User: What is the target?

Reply: It is a bacterial recombinase, possibly just one domain of the protein. The binder is a nanobody of 117 residues.

User: These are the sequences.

Target: MEKLDKIFSEYVRIRDADANGYVHCYCCGYPIHWTNAQAMHFMNRRHLGTRFNEENVNAGCPPCNMYQNGNLEAYEAHLIREYGDSIIEKLTMLKTTVTKFAPYEIEEMTKHYKMEVKRLKKEKGL

Starting nanobody: QVQLVESGGGLVQAGGSLRLSCAASGISISDYAMAWYRQDPGKQRALVARIRISGHTIYDDSVKGRFTISRDNAKNTVHLQMNSLKPEDTAVYYCNALDIVSGEDYWGQGTQVTVSS

Co-folded model of the target and the binder:
């Protein structure tokens, strides 16, 4: 699990970076280099049903991620603008779903995101 | 003034293809998340596809695998390649630019896509 969390975080930050390596914080829009950004979970990362959901996790700045409630008002508004009104209902349903990962599933996800990070770094010249 | 101008719509038979274009002026699209929305009569506009500043793409499930959004920052244009068109794809399609900093967005005037059976 720890290896998957690490590579998934790297994937999210690189996915959300522009060609110059800068992320615009999903909550406040502040530009920050992806190496200084954090993977922010809208539904808390303790919920396995949404922990690795790519809609639920977006890159942002440390202040927004560490602020009380993770600046959830701005986060929610941005999710709704991107995915439509139904996204909150979808993520709520996934959050409440009993989810377990077998060891081989963790390994497959880890392998997948390692490959995606490598691909994206090459595409963006990072 | 910010202006988004869509083109490339029209009438096409089912199974055919169209390529929509959105030309932006008054902004550099490199600073914006760009999207295509569609509107059916009497309904709210619905997201079809989005391309973030990062290049990450988001698609409505109904078009995934058939439509491709792309951006050309040098030409200040966004495109929607629409393949394997179906009659239910008939709608007015709008270009949208989202300013991540302010949360404000800009809209084009729309282009009609009509898919005949």
């Amino acid at each position: 699990m720890e290896k998957l969390d690490k590579i998934f975080s790297e994937y999210v930050r690189i996915r959300d970076a522009d060609a110059n390596g800068y992320v615009h914080c999903y909550c406040c829009g502040y530009p920050i280099h992806w190496t200084n950004a954090q993977a922010m979970h809208f539904m808390n990362r303790r919920h396995l049903g949404t922990r690795f959901n790519e809609e639920n996790v977006n890159a942002g700045c440390p202040p927004c991620n560490m602020y009380q409630n993770g600046n959830l008002e701005a986060y929610e508004a941005h999710l709704i603008r991107e995915y439509g009104d139904s996204i909150i209902e979808k993520l709520t349903m996934l959050k409440t779903t009993v989810t377990k990962f077998a060891p081989y599933e963790i390994e497959e996800m880890t392998k997948h995101y390692k490959m995606e990070v490598k691909r994206l770094k090459k595409e963006k010249g990072l | 003034q910010v202006q988004l101008v869509e083109s490339g719509g029209g009438l096409v038979q089912a199974g055919g293809s169209l390529r929509l274009s959105c030309a932006a002026s008054g902004i550099s699209i490199s600073d914006y998340a760009m999207a295509w929305y569609r509107q059916d009569p009497g309904k709210q506009r619905a997201l079809v596809a989005r391309i973030r500043i990062s290049g990450h793409t988001i698609y409505d499930d109904s078009v995934k695998g058939r439509f491709t959004i792309s951006r050309d920052n040098a030409k200040n244009t966004v495109h929607l390649q629409m393949n394997s068109l179906k009659p239910e794809d008939t709608a007015v399609y709008y270009c949208n630019a989202l300013d991540i900093v302010s949360g404000e967005d800009y809209w084009g005037q729309g282009t009609q896509v009509t898919v005949s059976s």

What is the site like?

Reply: It spans helices, strands and loops. One helical stretch of the target supplies R15 and D16, and another supplies H78, R81, E82 and Y83. H24 and N58 lie in strands, and E54 in a loop. The surface therefore mixes both charges with aromatic rings. Numbering runs sequentially along each chain, without an antibody scheme.

All structures and binding changes here are computed by a model that judges predicted interfaces, and none is measured.

User: The first trial swaps R50A in the nanobody's CDR2. How does it fare?

Reply: It comes out far behind the starting design in the prediction. Binder R50 lies against target E82, forms a salt bridge with it and hydrogen-bonds to the backbone of target R81. Alanine has neither the reach nor the charge for this, and the model finds no reliable placement for the variant. The arginine appears to be an anchor, and it stays.

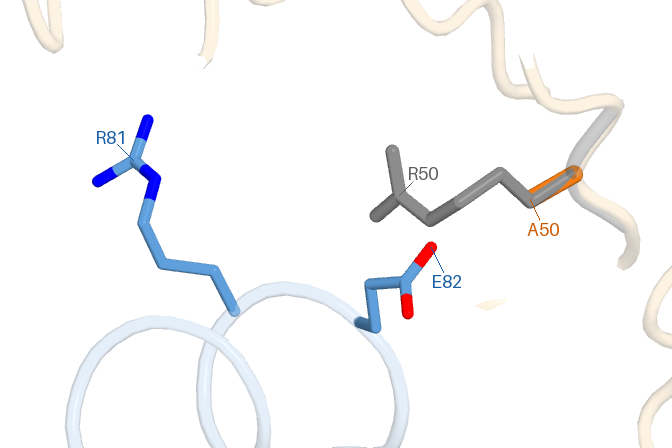
R50A laid onto the earlier pose near target R81 and E82, with the old side chain gray, the new one orange and target residues blue. Only one of the repeated predictions is pictured each time, with dashes for its possible hydrogen bonds; only those that persist from model to model count as bonds in the text.

User: What about H56W in CDR2 together with L98N in CDR3?

Reply: The pair comes out ahead in the prediction and becomes the best design so far. Tryptophan rests against target R15, as histidine did, and its broader ring may cover more of the arginine's flat, charged end. At binder position 98, leucine leaned on target R81, whereas asparagine only grazes it. Binder I58 also gains contact with target E82. Both swaps carry forward, though this trial cannot divide the credit between them.

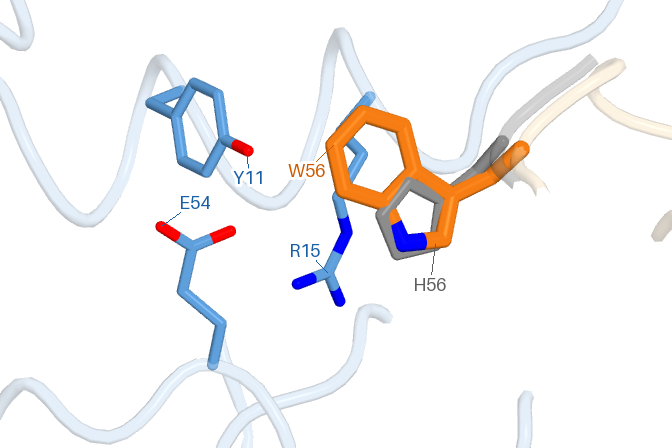
H56W with target Y11, R15 and E54.

User: How does R52M, in CDR2, compare?

Reply: The prediction puts it far behind the best design so far. Binder R52 forms salt bridges with target D16 and E82, linking the two helical stretches, and hydrogen-bonds to target N58. It also sits near the like charge of target R15. Methionine would remove that repulsion, but it cannot replace the polar bonds, and the variant has no dependable pose. Those bonds seem to outweigh the awkward neighbor, so R52 remains.

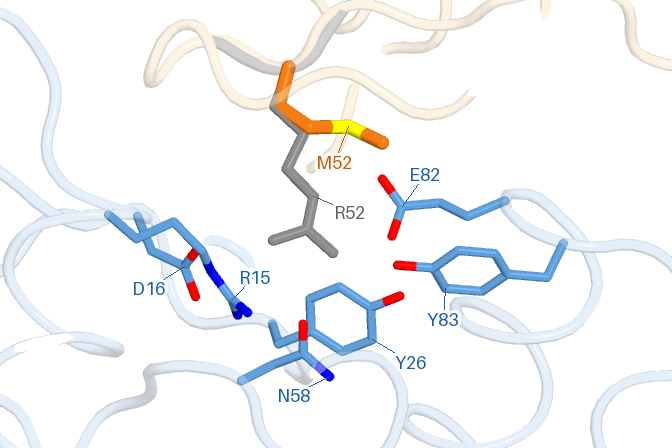
R52M laid onto the earlier pose, with target R15, D16, N58, E82 and Y83.

User: And if the tryptophan is swapped, W56D?

Reply: That variant also comes out far behind in the prediction, and the model cannot settle on a complex. An acid might seem a natural partner for target R15, but aspartate gives up the broad face that tryptophan laid against it. It may also be repelled by target D16 and E54 nearby. Tryptophan is kept.

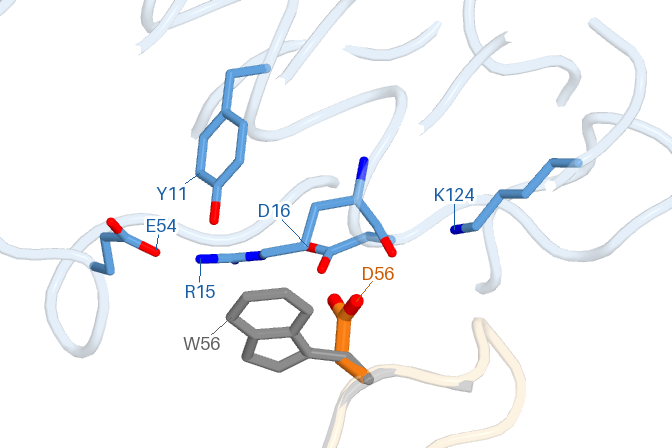
W56D laid onto the earlier pose, with target Y11, R15, D16 and E54.

User: What happens with S54M in CDR2 and V101P in CDR3?

Reply: Together they land far behind in the prediction, and neither is kept. Binder S54 nestles against target D16 and hydrogen-bonds to the backbone of target R15, while its own backbone bonds to target K124. Binder V101 touches target G29. After the swaps, the pose is too uncertain to read. Methionine loses the hydroxyl and adds bulk, while proline restricts the loop and removes a backbone hydrogen-bond donor. Either could be responsible.

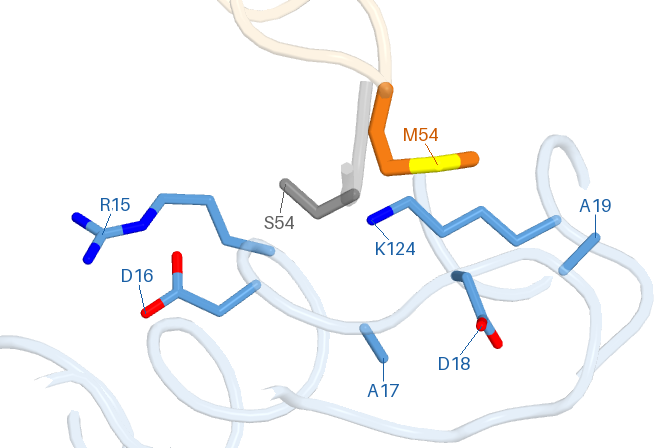
S54M with target R15, D16, A17 and K124.

User: What does I53R do in CDR2?

Reply: It comes out ahead in the prediction, making a new best design so far. Isoleucine simply rested against target H24. Arginine preserves that contact and adds a hydrogen bond to the histidine, and binder R50 gains a bond to the backbone of target E82. A long side chain with a polar tip plausibly suits H24, whose ring offers both a surface and nitrogens for bonding.

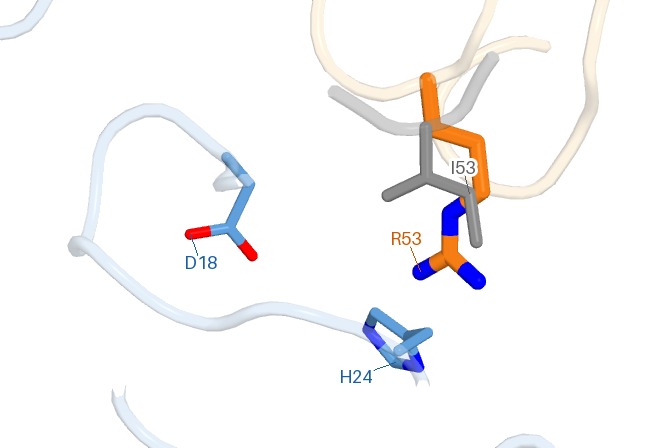
I53R with target D18 and H24.

User: How about W56Y on that design?

Reply: Tyrosine comes out ahead of tryptophan in the prediction and carries forward. Tryptophan was touching target R15 and E54. Tyrosine keeps a ring against R15 and forms a hydrogen bond to E54, while binder R52 recovers a bond to target Y83 that it had in the starting design. The likely advantage is that one side chain serves both neighbors, with a ring for the arginine and a hydroxyl for the glutamate.

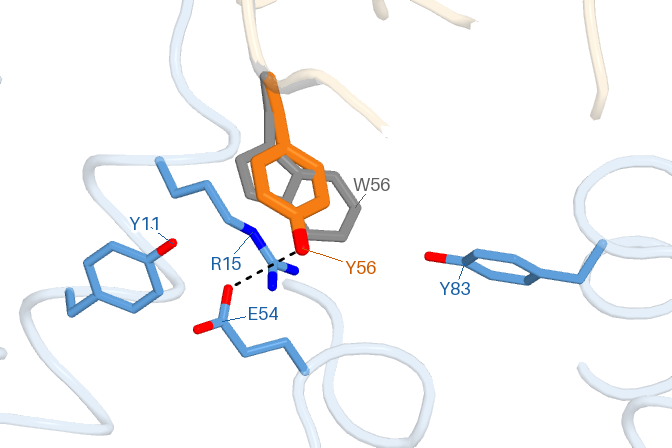
W56Y with target Y11, R15, E54 and Y83.

User: The next trial combines S54Q in CDR2 with I100W in CDR3. Where does it land?

Reply: It comes out about level in the prediction, so the best design so far stands. Glutamine bonds to the backbone of target D16 and touches D16 and A17, replacing serine's bonds to target R15 and K124. Binder I100 lay against target H78 and E82, with a backbone bond to target R81. Tryptophan instead covers target A77, H78 and R81 and hydrogen-bonds to H78.

Elsewhere, binder R50 gains a bond to the target's R81 backbone, but binder R52 loses its bond to target Y83, and binder R53 leaves target H24. The gains and losses may roughly cancel.

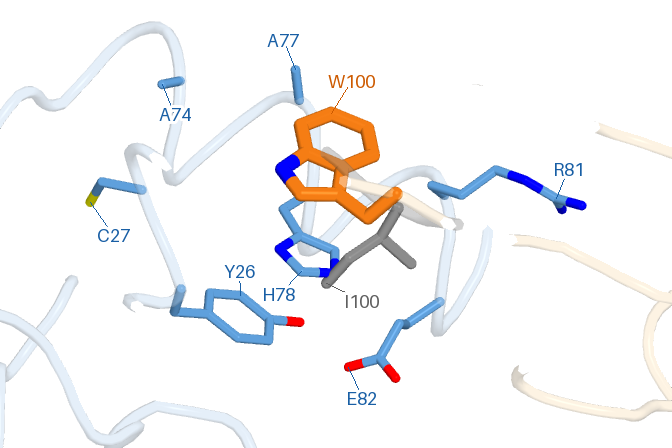
I100W with target A77, H78, R81 and E82.

User: What about S28T in CDR1?

Reply: The prediction has it roughly even with the best design so far. Neither serine nor threonine makes lasting contact with the target, so the added methyl group has little to act on. Serine stays.

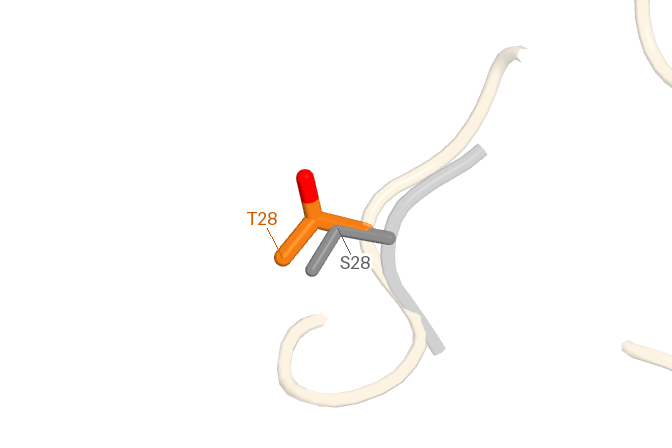
S28T, with no target residue close enough to draw.

User: And I58L in CDR2 with G103D in CDR3?

Reply: This pair comes out behind in the prediction and is dropped. Leucine touches target E82 and Y83 just as isoleucine did. Binder G103 only brushed target R81, and aspartate finds no regular partner.

The surroundings shift, however. Binder R50 moves its bond from the target's E82 backbone to the R81 backbone, and binder N98 now touches and bonds to R81. Binder I100 loses its backbone bond to that arginine, and binder V101 loses contact with target H78. CDR3 may be seated less well, though either swap could cause that.

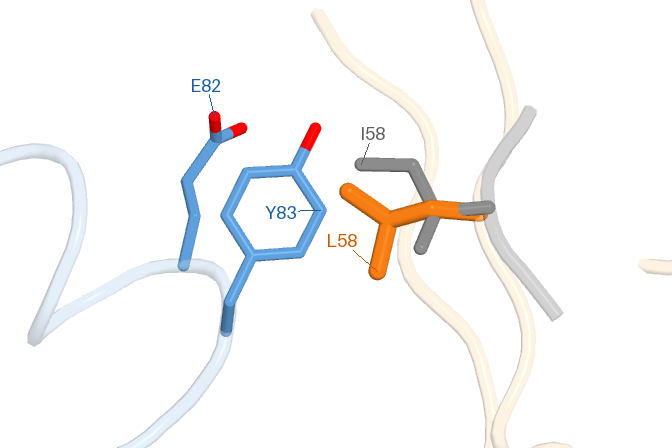
I58L with target E82 and Y83.

User: How do R53Q in CDR2 and V101S in CDR3 fare together?

Reply: They come out behind in the prediction, so both are left out. Glutamine still touches target H24 but lacks arginine's hydrogen bond. Valine lay against target C28, G29 and H78, whereas the smaller serine reaches only G29.

The bonds from binder Y56 to target E54 and from binder I100 to target R81 also disappear. Binder R50 shifts its bond from target E82 to R81, and binder S54 picks up target A17. Both swapped positions give something up, so neither can be singled out.

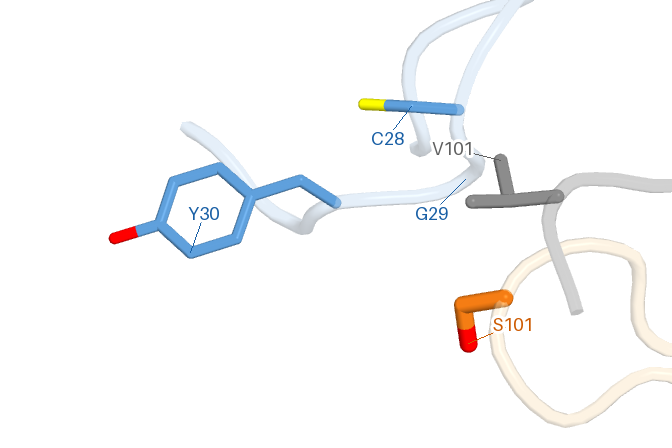
V101S with target C28, G29 and Y30, the old binder laid onto the new pose.

User: What is the result of D99L in CDR3?

Reply: In the prediction it falls far behind, and aspartate is retained. Neither residue holds a consistent contact with the target, so the contacts do not explain the drop. Binder D99 might help shape CDR3, but that is conjecture.

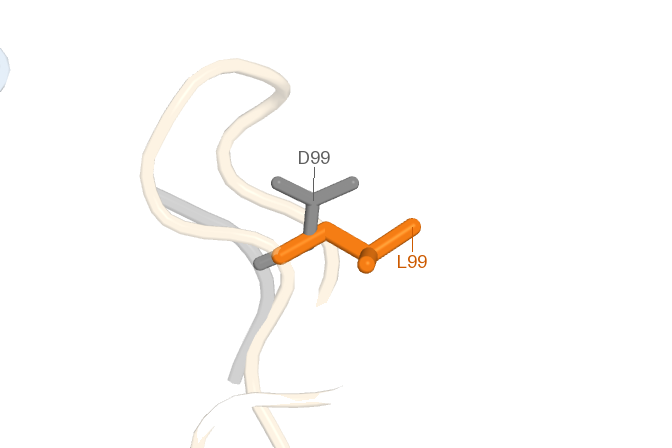
D99L, with no target residue near enough to show.

User: What about D31E in CDR1 with N98L in CDR3?

Reply: The combination comes out ahead in the prediction and is now the best design so far. Binder position 31 stays clear of the target with either acid. N98 had no persistent contact, while the restored leucine rests against target R81, probably using the arginine's hydrocarbon stem. Binder V101 also gains a backbone hydrogen bond to target H78.

The contacts point toward leucine, but neither swap is tested alone. Its removal was also part of an earlier gain, which shows how a paired trial can hide each swap's effect.

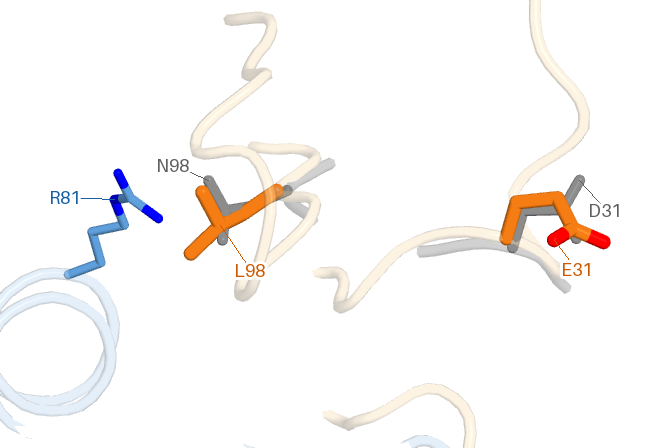
N98L and D31E, with target R81.

User: How does Y56E with I58V, both in CDR2, compare?

Reply: It comes out far behind in the prediction, without a trustworthy pose, and is set aside. Glutamate removes the ring against target R15 and puts a negative charge where tyrosine bonded to target E54. Valine shortens the side chain that met target E82 and Y83. The result echoes W56D, although valine may share the blame.

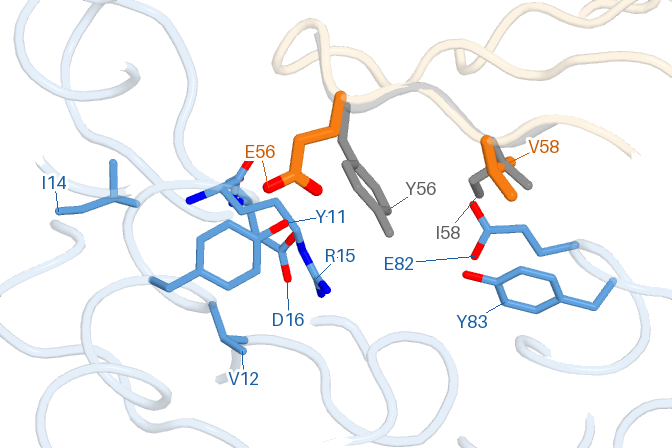
Y56E and I58V laid onto the earlier pose, with target R15, D16, E82 and Y83.

User: And Y56Q alone?

Reply: Glutamine comes out behind tyrosine in the prediction. It touches target R15 and hydrogen-bonds to it, but the ring and the bond to target E54 are gone. Unlike the acidic variants, it keeps a defined pose. This suggests that the position tolerates a neutral polar residue but prefers an aromatic one, and tyrosine stays.

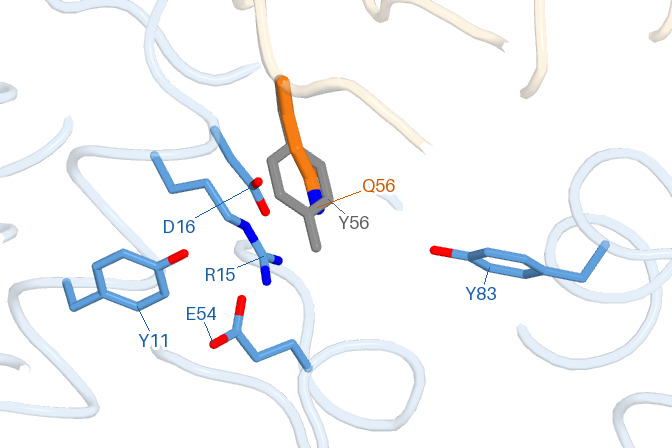
Y56Q with target Y11, R15, D16 and E54.

User: Which design is best overall?

Reply: It is the one carrying D31E, I53R and H56Y, with position 98 back at its original leucine. It comes out far ahead of the start in the prediction, and its modelled interface is confident.

Final nanobody: QVQLVESGGGLVQAGGSLRLSCAASGISISEYAMAWYRQDPGKQRALVARIRRSGYTIYDDSVKGRFTISRDNAKNTVHLQMNSLKPEDTAVYYCNALDIVSGEDYWGQGTQVTVSS

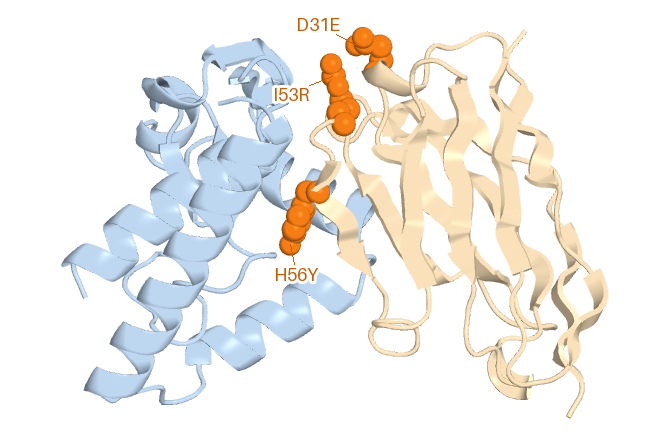
The whole final complex, with the target pale blue, the binder pale orange and side chains that differ from the start as orange spheres.

User: So what does this target want from a binder?

Reply: The predictions favor a CDR2 rich in arginine: binder R50 against target E82, R52 bridging target D16 and E82, and R53 bonding to target H24. At binder position 56 they favor tyrosine, with its ring on target R15 and its hydroxyl toward target E54.

The support for other positions is less direct because they change only in pairs. The best design keeps a small, polar S54 beside target D16 and a hydrophobic I58 against target E82 and Y83. In CDR3, hydrophobic L98, I100 and V101 cover the patch around target H78 and R81, and the latter two add backbone hydrogen bonds.

The predictions argue against stripping the charge from binder R50 or R52, placing an acid at position 56, or combining methionine at 54 with proline at 101. They also favor keeping binder D99, even though it makes no lasting contact with the target.